Target, the 50S ribosomal protein L7/L12 from Bombilactobacillus: MNKQQILNLLGLAYKAHCVISGQDLVLKSLKQRQVEFVFLASDLSTTFLKKITSILDQYQVSFTTDFSQAELSQAIGRLRKTIAITDQGFAKRFKELTMIN

Starting design, a 94-residue minibinder: MEEELRRAHETLERMREAVRDEPTVSGAISDILWQVPALRENPTEQRVNAVIIMLKYLISLLEAAGLRTRALRYAYREARRILRVMERIRRRMQ

Predicted complex (target, then binder):
């Protein structure tokens, strides 16, 4: 897995306005079926990770926990723990790059 | 519009093959190619803009590589040509 390539692509997705962040907005967008892939910081609490991954599984949305909050925040230039991808093309590429499927 | 996008798609595939020995550049081209089916199916300003941003990044990678091979110079010329096409398409949408 090439972590730097994935983080660079995340920065491009953010610049292209294909990213949503913040728990409330992500949950709203998830209910509207606008979320195609999610980055969850690897250093989130176990309790929170279990909660959010259960919701993502319910909506059948793929996610990764391969990146720390620091790595994600550096990629988009903002302090963020949860980043949702709304574009199908970016999401499919992230899914391929982060797999083990 | 569709013919322009089809030609760009084909050119991007040739570019990726030409620079297959340059993983960073080839990977950036692959990233763009994952956008192209959705763009061709439903070209929206957001999708066009995303490809423009990705092409500009690809061009910066090619410049940083120093254009040291014929394959890299080919990819550079074609990336700039495709960027101009995409910018024209975006202007028509505005």
């Amino acid at each position: 897995m090439n972590k730097q390539q994935i983080l660079n692509l995340l920065g491009l997705a953010y610049k292209a306005h294909c990213v949503i962040s913040g728990q409330d907005l992500v949950l709203k967008s998830l209910k509207q079926r606008q979320v195609e892939f999610v980055f969850l910081a690897s250093d989130l609490s176990t309790t929170f990770l279990k909660k959010i991954t259960s919701i993502l599984d319910q909506y059948q949305v793929s996610f990764t926990t391969d990146f720390s909050q620091a790595e994600l925040s550096q990629a988009i230039g903002r302090l963020r723990k949860t980043i949702a991808i709304t574009d199908q093309g970016f999401a499919k590429r992230f899914k391929e790059l982060t797999m083990i499927n | 519009m569709e013919e322009e996008l089809r030609r760009a798609h084909e050119t991007l595939e040739r570019m990726r093959e030409a620079v297959r020995d340059e993983p960073t550049v080839s990977g950036a081209i692959s990233d763009i190619l994952w956008q192209v089916p959705a763009l061709r199916e439903n070209p929206t300003e957001q999708r066009v803009n995303a490809v423009i941003i990705m092409l500009k990044y690809l061009i910066s990678l090619l410049e940083a590589a120093g254009l040291r091979t014929r394959a890299l110079r080919y990819a550079y010329r074609e990336a700039r040509r495709i960027l101009r096409v995409m910018e024209r398409i975006r202007r028509r949408m505005q």

The target site combined hydrophobic helical residues (Leu9, Leu12, Ala16, Phe90) with charged ones (Lys15, Lys92, Arg93, Glu96) and the loop residues His17, Cys18 and Asp87. The binder met it with its second and third helices. All structures and effects described here were computed by prediction, and none was confirmed experimentally. Each step mutated the baseline, the best design up to that point.

Step 1 changed binder Gln46 to Arg and Ile53 to Tyr, both in the third helix. Gln46 had hydrogen-bonded to the target's His17 backbone and touched Cys18, while Ile53 lay against target Lys15 and Ala16. The pair was predicted to be very harmful. No reliable pose emerged, and neither mutation could be blamed individually.

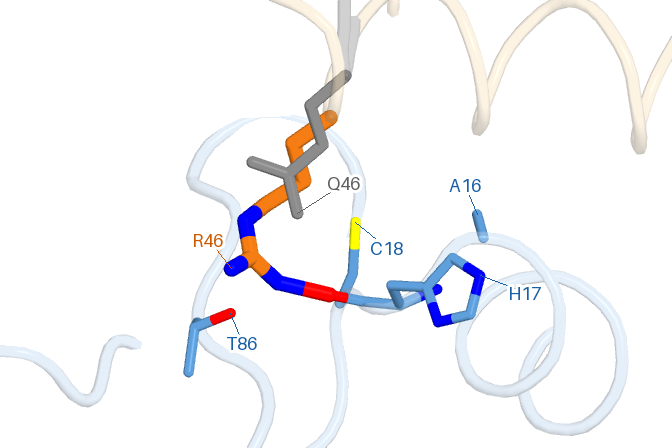
Gln46 to Arg near target Ala16, His17 and Cys18, with the old side chain gray, the new one orange and target residues blue. Dashes in these pictures mark polar contacts in a single prediction; the description keeps to bonds found in a majority of the models.

Step 2 combined Ile53 to Tyr with Gln35 to Val. From the second helix, Gln35 had hydrogen-bonded to target Asp87 and contacted Gly89 and Phe90. This variant was predicted to bind much more weakly and could not be placed with confidence. Tyr53, shared with step 1, may have been too bulky, although it was never tested alone.

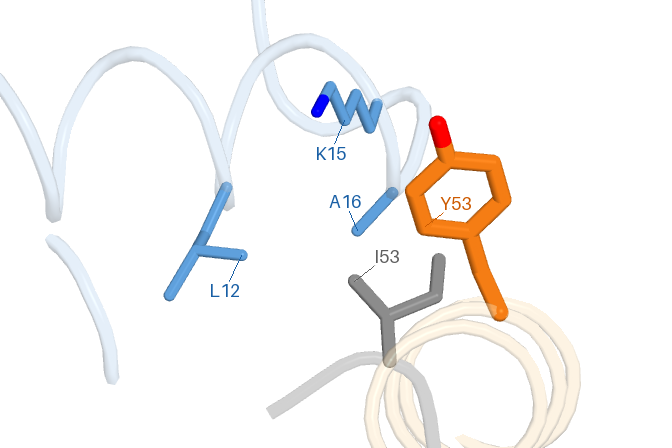
Ile53 to Tyr beside target Leu12, Lys15 and Ala16.

Step 3 changed only Gln35, the partner of target Asp87, to Ile. Predicted binding was much weaker, with no dependable pose. The starting interface may have relied on glutamine's hydrogen bond, which isoleucine cannot make.

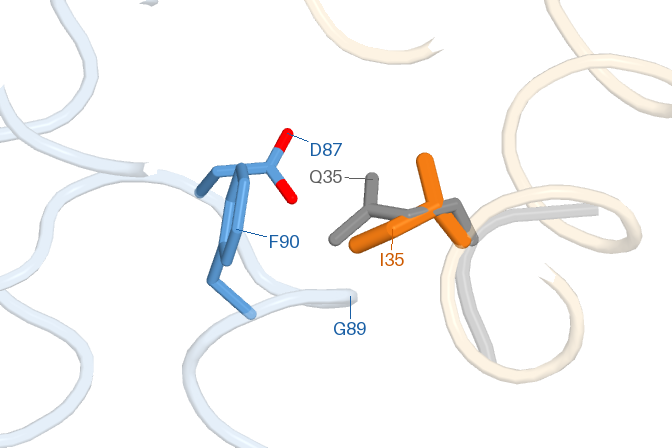
Gln35 to Ile near target Asp87, Gly89 and Phe90.

Step 4 mutated Met54 to Tyr, where the third helix rested on target Phe90. The mutation was predicted to be strongly harmful and left the complex uncertain. A rigid ring probably fitted poorly in a space occupied by flexible methionine.

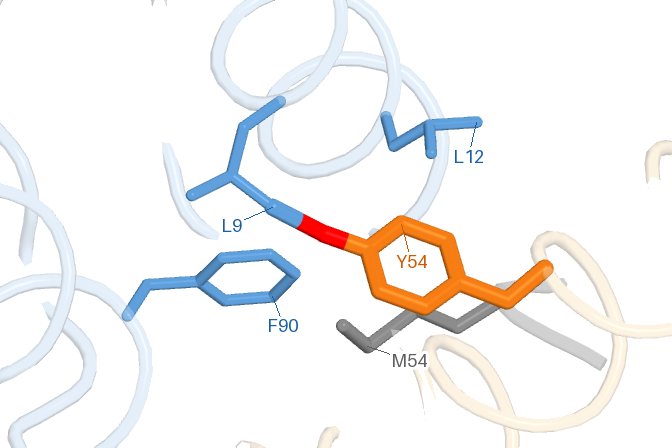
Met54 to Tyr among target Leu9, Leu12 and Phe90.

In step 5, Gln46 to Asn shortened the side chain reaching target His17 and Cys18, and Tyr57 to Phe altered a third-helix residue that hydrogen-bonded to target Asn8 and touched Leu12. Much weaker binding was predicted. Without a trustworthy pose, the effects of the shorter reach and the missing hydroxyl could not be separated.

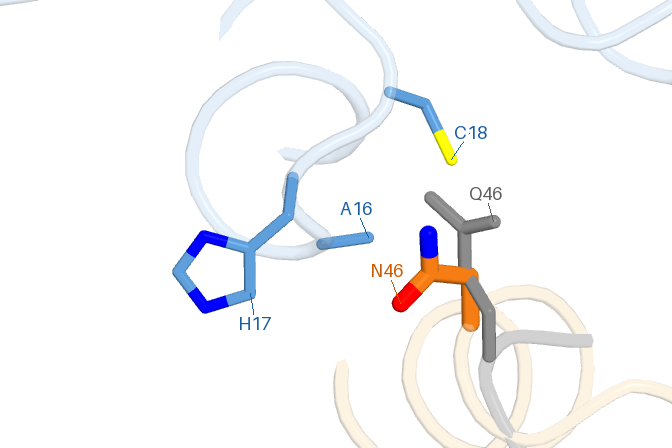
Gln46 to Asn beside target Ala16, His17 and Cys18.

Step 6 paired Ser30 to Asn, at a second-helix position that grazed target Arg93, with Met54 to Ile, against target Phe90. The pair was predicted to be very harmful, and no convincing complex formed. Branched isoleucine may not have reproduced methionine's packing, but Asn30 could also have contributed.

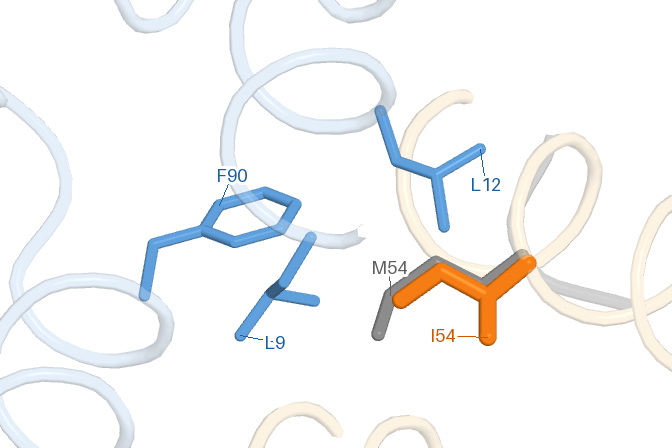
Met54 to Ile near target Leu9, Leu12 and Phe90.

Step 7 changed Pro37 to Val, at a second-helix position with no persistent target contact. The variant was predicted to bind much more tightly and became the baseline. Val37 made no lasting contact either, but binder Gln35 gained a hydrogen bond to the target's Phe90 backbone while losing its packing against Gly89, and binder Arg47 formed a salt bridge with target Asp87. Proline lacks the backbone NH needed for helical hydrogen bonding, so its removal plausibly let the helix settle and repositioned other side chains.

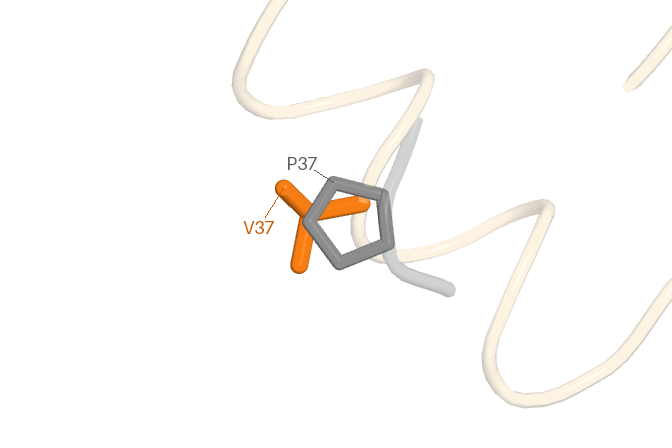
Pro37 to Val, with no target residue close enough to be drawn.

Step 8 tried Gln35 to Ile together with Glu41 to Arg, also in the second helix. Gln35 now bonded to target Asp87 and Phe90, whereas Glu41 only brushed target Gln88 and Lys92. Predicted binding was far weaker, and the pose was unresolved. Loss of the glutamine's bonds was a possible cause, as was placing arginine near the positive Lys92.

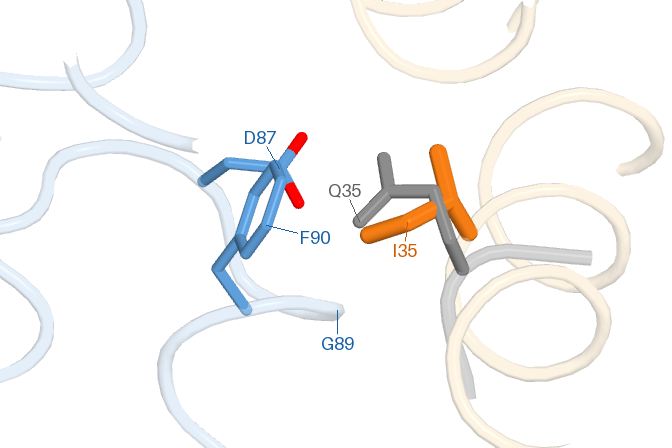
Gln35 to Ile beside target Asp87, Gly89 and Phe90.

Step 9 introduced Gln46 to Arg and Tyr57 to His, replacing the residues that hydrogen-bonded to target His17 and Asn8, respectively. The pair was predicted to be helpful, and both mutations were carried forward. Arg46 still touched target Cys18 and His57 still touched Leu12, but both hydrogen bonds were gone, so the contacts did not explain the gain. Neither mutation could be credited alone, though the tolerance of Arg46 cast more suspicion on Tyr53 in step 1.

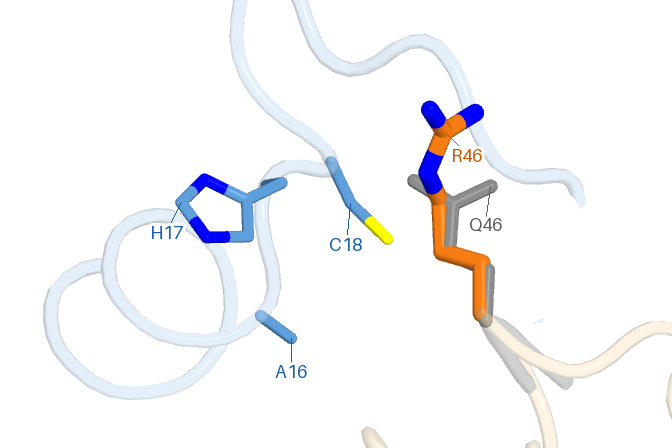
Gln46 to Arg beside target Ala16, His17 and Cys18.

Step 10 combined Trp34 to Tyr with His57 to Gly. Trp34, in the second helix, lay across target Lys92, Arg93 and Glu96 and hydrogen-bonded to Glu96, while His57 covered target Leu12. The variant was predicted to bind much more weakly and had no reliable placement. Glycine offers no side chain for packing and tends to destabilize helices, but this step did not distinguish that from the smaller ring at position 34.

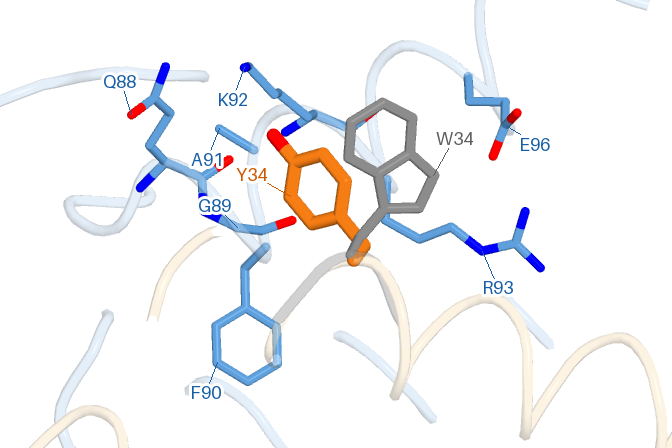
Trp34 to Tyr, laid onto the earlier design's pose, near target Lys92, Arg93 and Glu96.

Step 11 changed Arg47 to Lys, at the third-helix salt bridge with target Asp87. The mutation was predicted to be very harmful. Lys47 kept the bridge, binder Asp31 gained packing against target Arg93, and binder Glu41 paired with target Lys92, leaving the loss unexplained by the contacts. Arginine's broader guanidinium group may have held Asp87 in a better geometry.

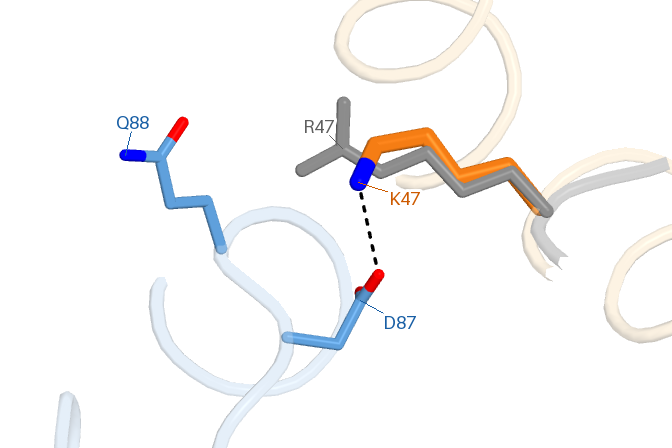
Arg47 to Lys near target Asp87 and Gln88.

Step 12 mutated Ala50 to Phe, where the third helix sat against target Phe90. Far weaker binding was predicted, with no well-defined complex. The space probably had room for a methyl group but not an added ring.

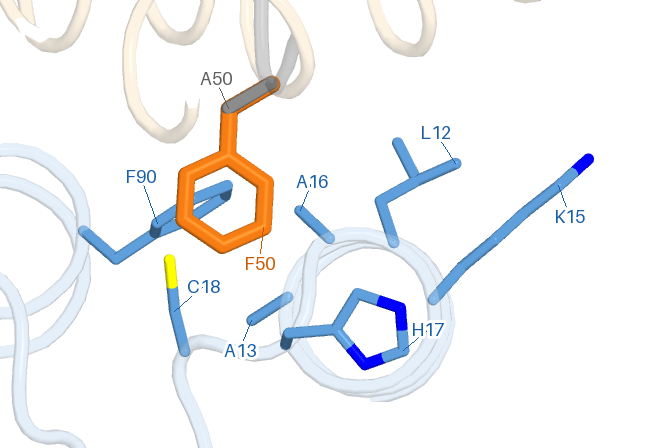
Ala50 to Phe, laid onto the earlier design's pose, among target Leu12, Ala16, Cys18 and Phe90.

Step 13 made Trp34 to Tyr alone, at the contact with target Lys92, Arg93 and Glu96. This design was predicted to bind more tightly and became the baseline. Tyr34 preserved the packing and the hydrogen bond to Glu96, perhaps with a better fit for its smaller ring and hydroxyl. The result pointed to Gly57 as the likely source of the loss in step 10.

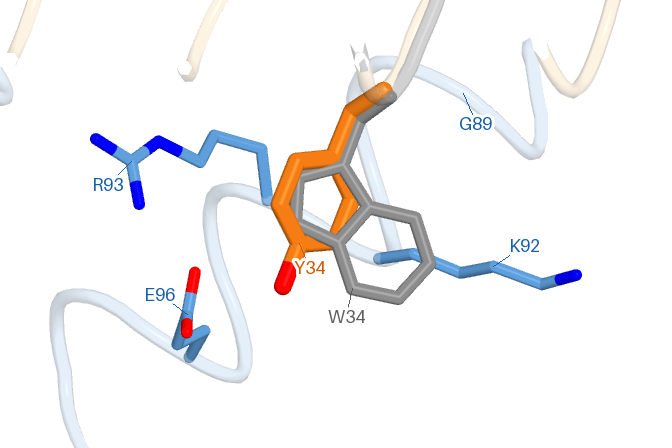
Trp34 to Tyr beside target Gly89, Lys92, Arg93 and Glu96.

Step 14 paired Gln35 to Val, at the bonds to target Asp87 and Phe90, with Arg46 to Gln, beside target Cys18. The pair was predicted to be harmless but offered no clear gain, so the baseline stayed. Val35 kept only the packing against Phe90, and Gln46 regained its bond to the target's His17 backbone. Either the mutations offset each other, or the improved interface depended less on Gln35.

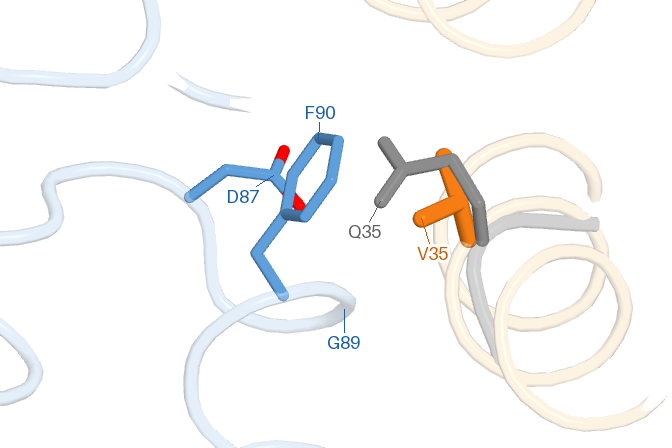
Gln35 to Val near target Asp87, Gly89 and Phe90.

Step 15 changed Gln35 to Leu, again facing target Asp87 and Phe90, and His57 to Glu, over target Leu12. Predicted binding was about the same, and neither mutation was kept. Leu35 lay against target Gly89 and Phe90, and Glu57 maintained the Leu12 contact. Hydrophobic packing may have substituted for glutamine's hydrogen bonds in this background, and position 57 apparently did not require a ring.

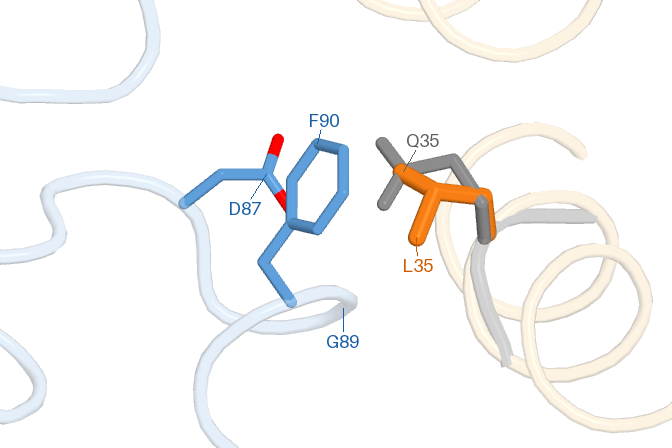
Gln35 to Leu near target Asp87, Gly89 and Phe90.

Step 16 mutated Met54 to Gln at its contact with target Phe90. The variant was predicted to bind much more weakly, and its pose was uncertain. Glutamine is similar in length but polar, so the position seemed, given the tyrosine and isoleucine variants, to need both flexibility and hydrophobicity.

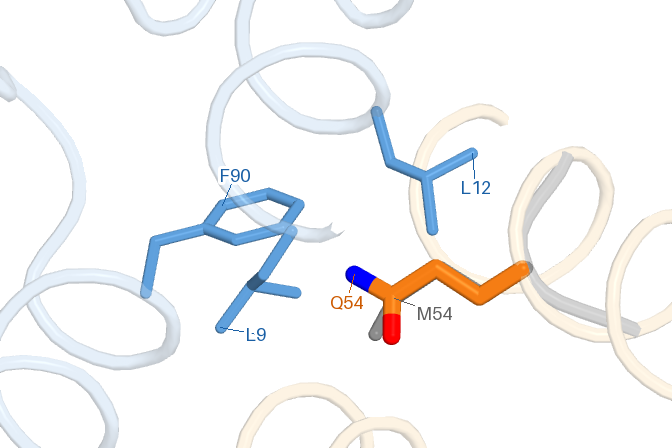
Met54 to Gln, laid onto the earlier design's pose, near target Leu9, Leu12 and Phe90.

Step 17 changed Asp31 to Arg in the second helix. Asp31 had touched target Leu9 and formed a salt bridge with Arg93. The charge reversal was predicted to be severely harmful and gave no credible pose. It probably replaced attraction to Arg93 with repulsion while adding bulk.

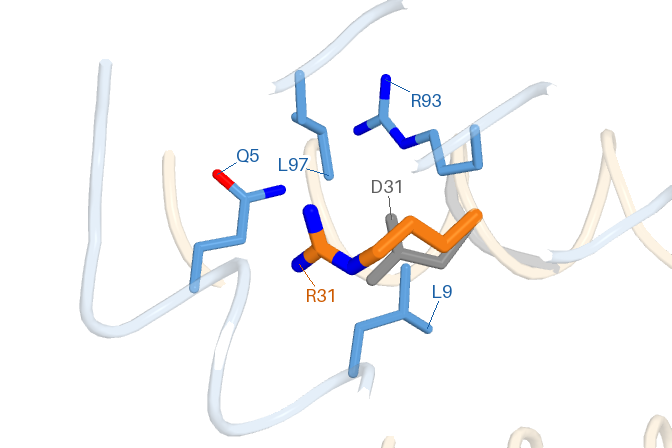
Asp31 to Arg, laid onto the earlier design's pose, near target Gln5, Leu9, Arg93 and Leu97.

Step 18 mutated Ala38 to Lys, where the second helix lightly met target Gly89. Predicted binding was much weaker, and the binder could not be positioned reliably. A long, charged side chain may have obstructed the approach to Gly89 or been repelled by target Lys92.

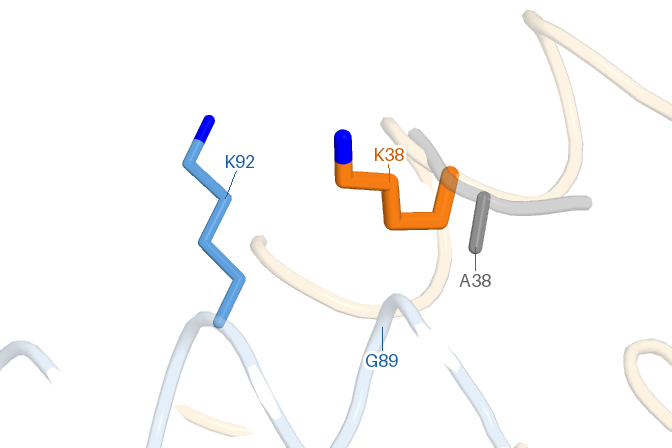
Ala38 to Lys near target Gly89 and Lys92.

The best design was that of step 13, carrying Trp34 to Tyr, Pro37 to Val, Gln46 to Arg and Tyr57 to His. Its interface was confidently modelled, and it was predicted to bind much more tightly than the starting design.

Final sequence: MEEELRRAHETLERMREAVRDEPTVSGAISDILYQVVALRENPTERRVNAVIIMLKHLISLLEAAGLRTRALRYAYREARRILRVMERIRRRMQ

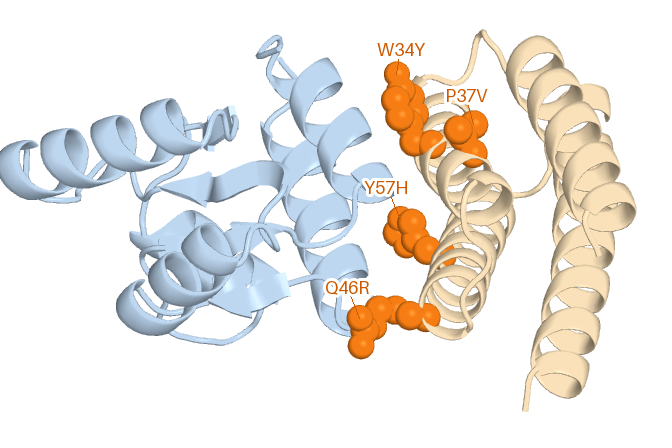
The final complex, with the target pale blue, the binder pale orange and side chains that differ from the start as orange spheres.

Overall, the predictions favored a binder that fitted closely over the target's hydrophobic patch, with small Ala50 and flexible, nonpolar Met54 against target Phe90, Ile53 against target Lys15 and Ala16, and a side chain at position 57 to cover target Leu12. Around that patch, they favored acidic Asp31 opposite target Arg93, arginine rather than lysine at position 47 opposite target Asp87, and Tyr34 across target Lys92, Arg93 and Glu96. Valine was strongly preferred to proline at position 37, despite making no steady contact. Position 46 accepted Arg or Gln, and position 35 was safest as Gln, although Val and Leu were tolerated in paired mutations of the best design. The predictions argued against bulk at binder position 50 and probably 53, a ring or polar group at 54, long positive side chains at 31 and 38, and probably glycine at 57.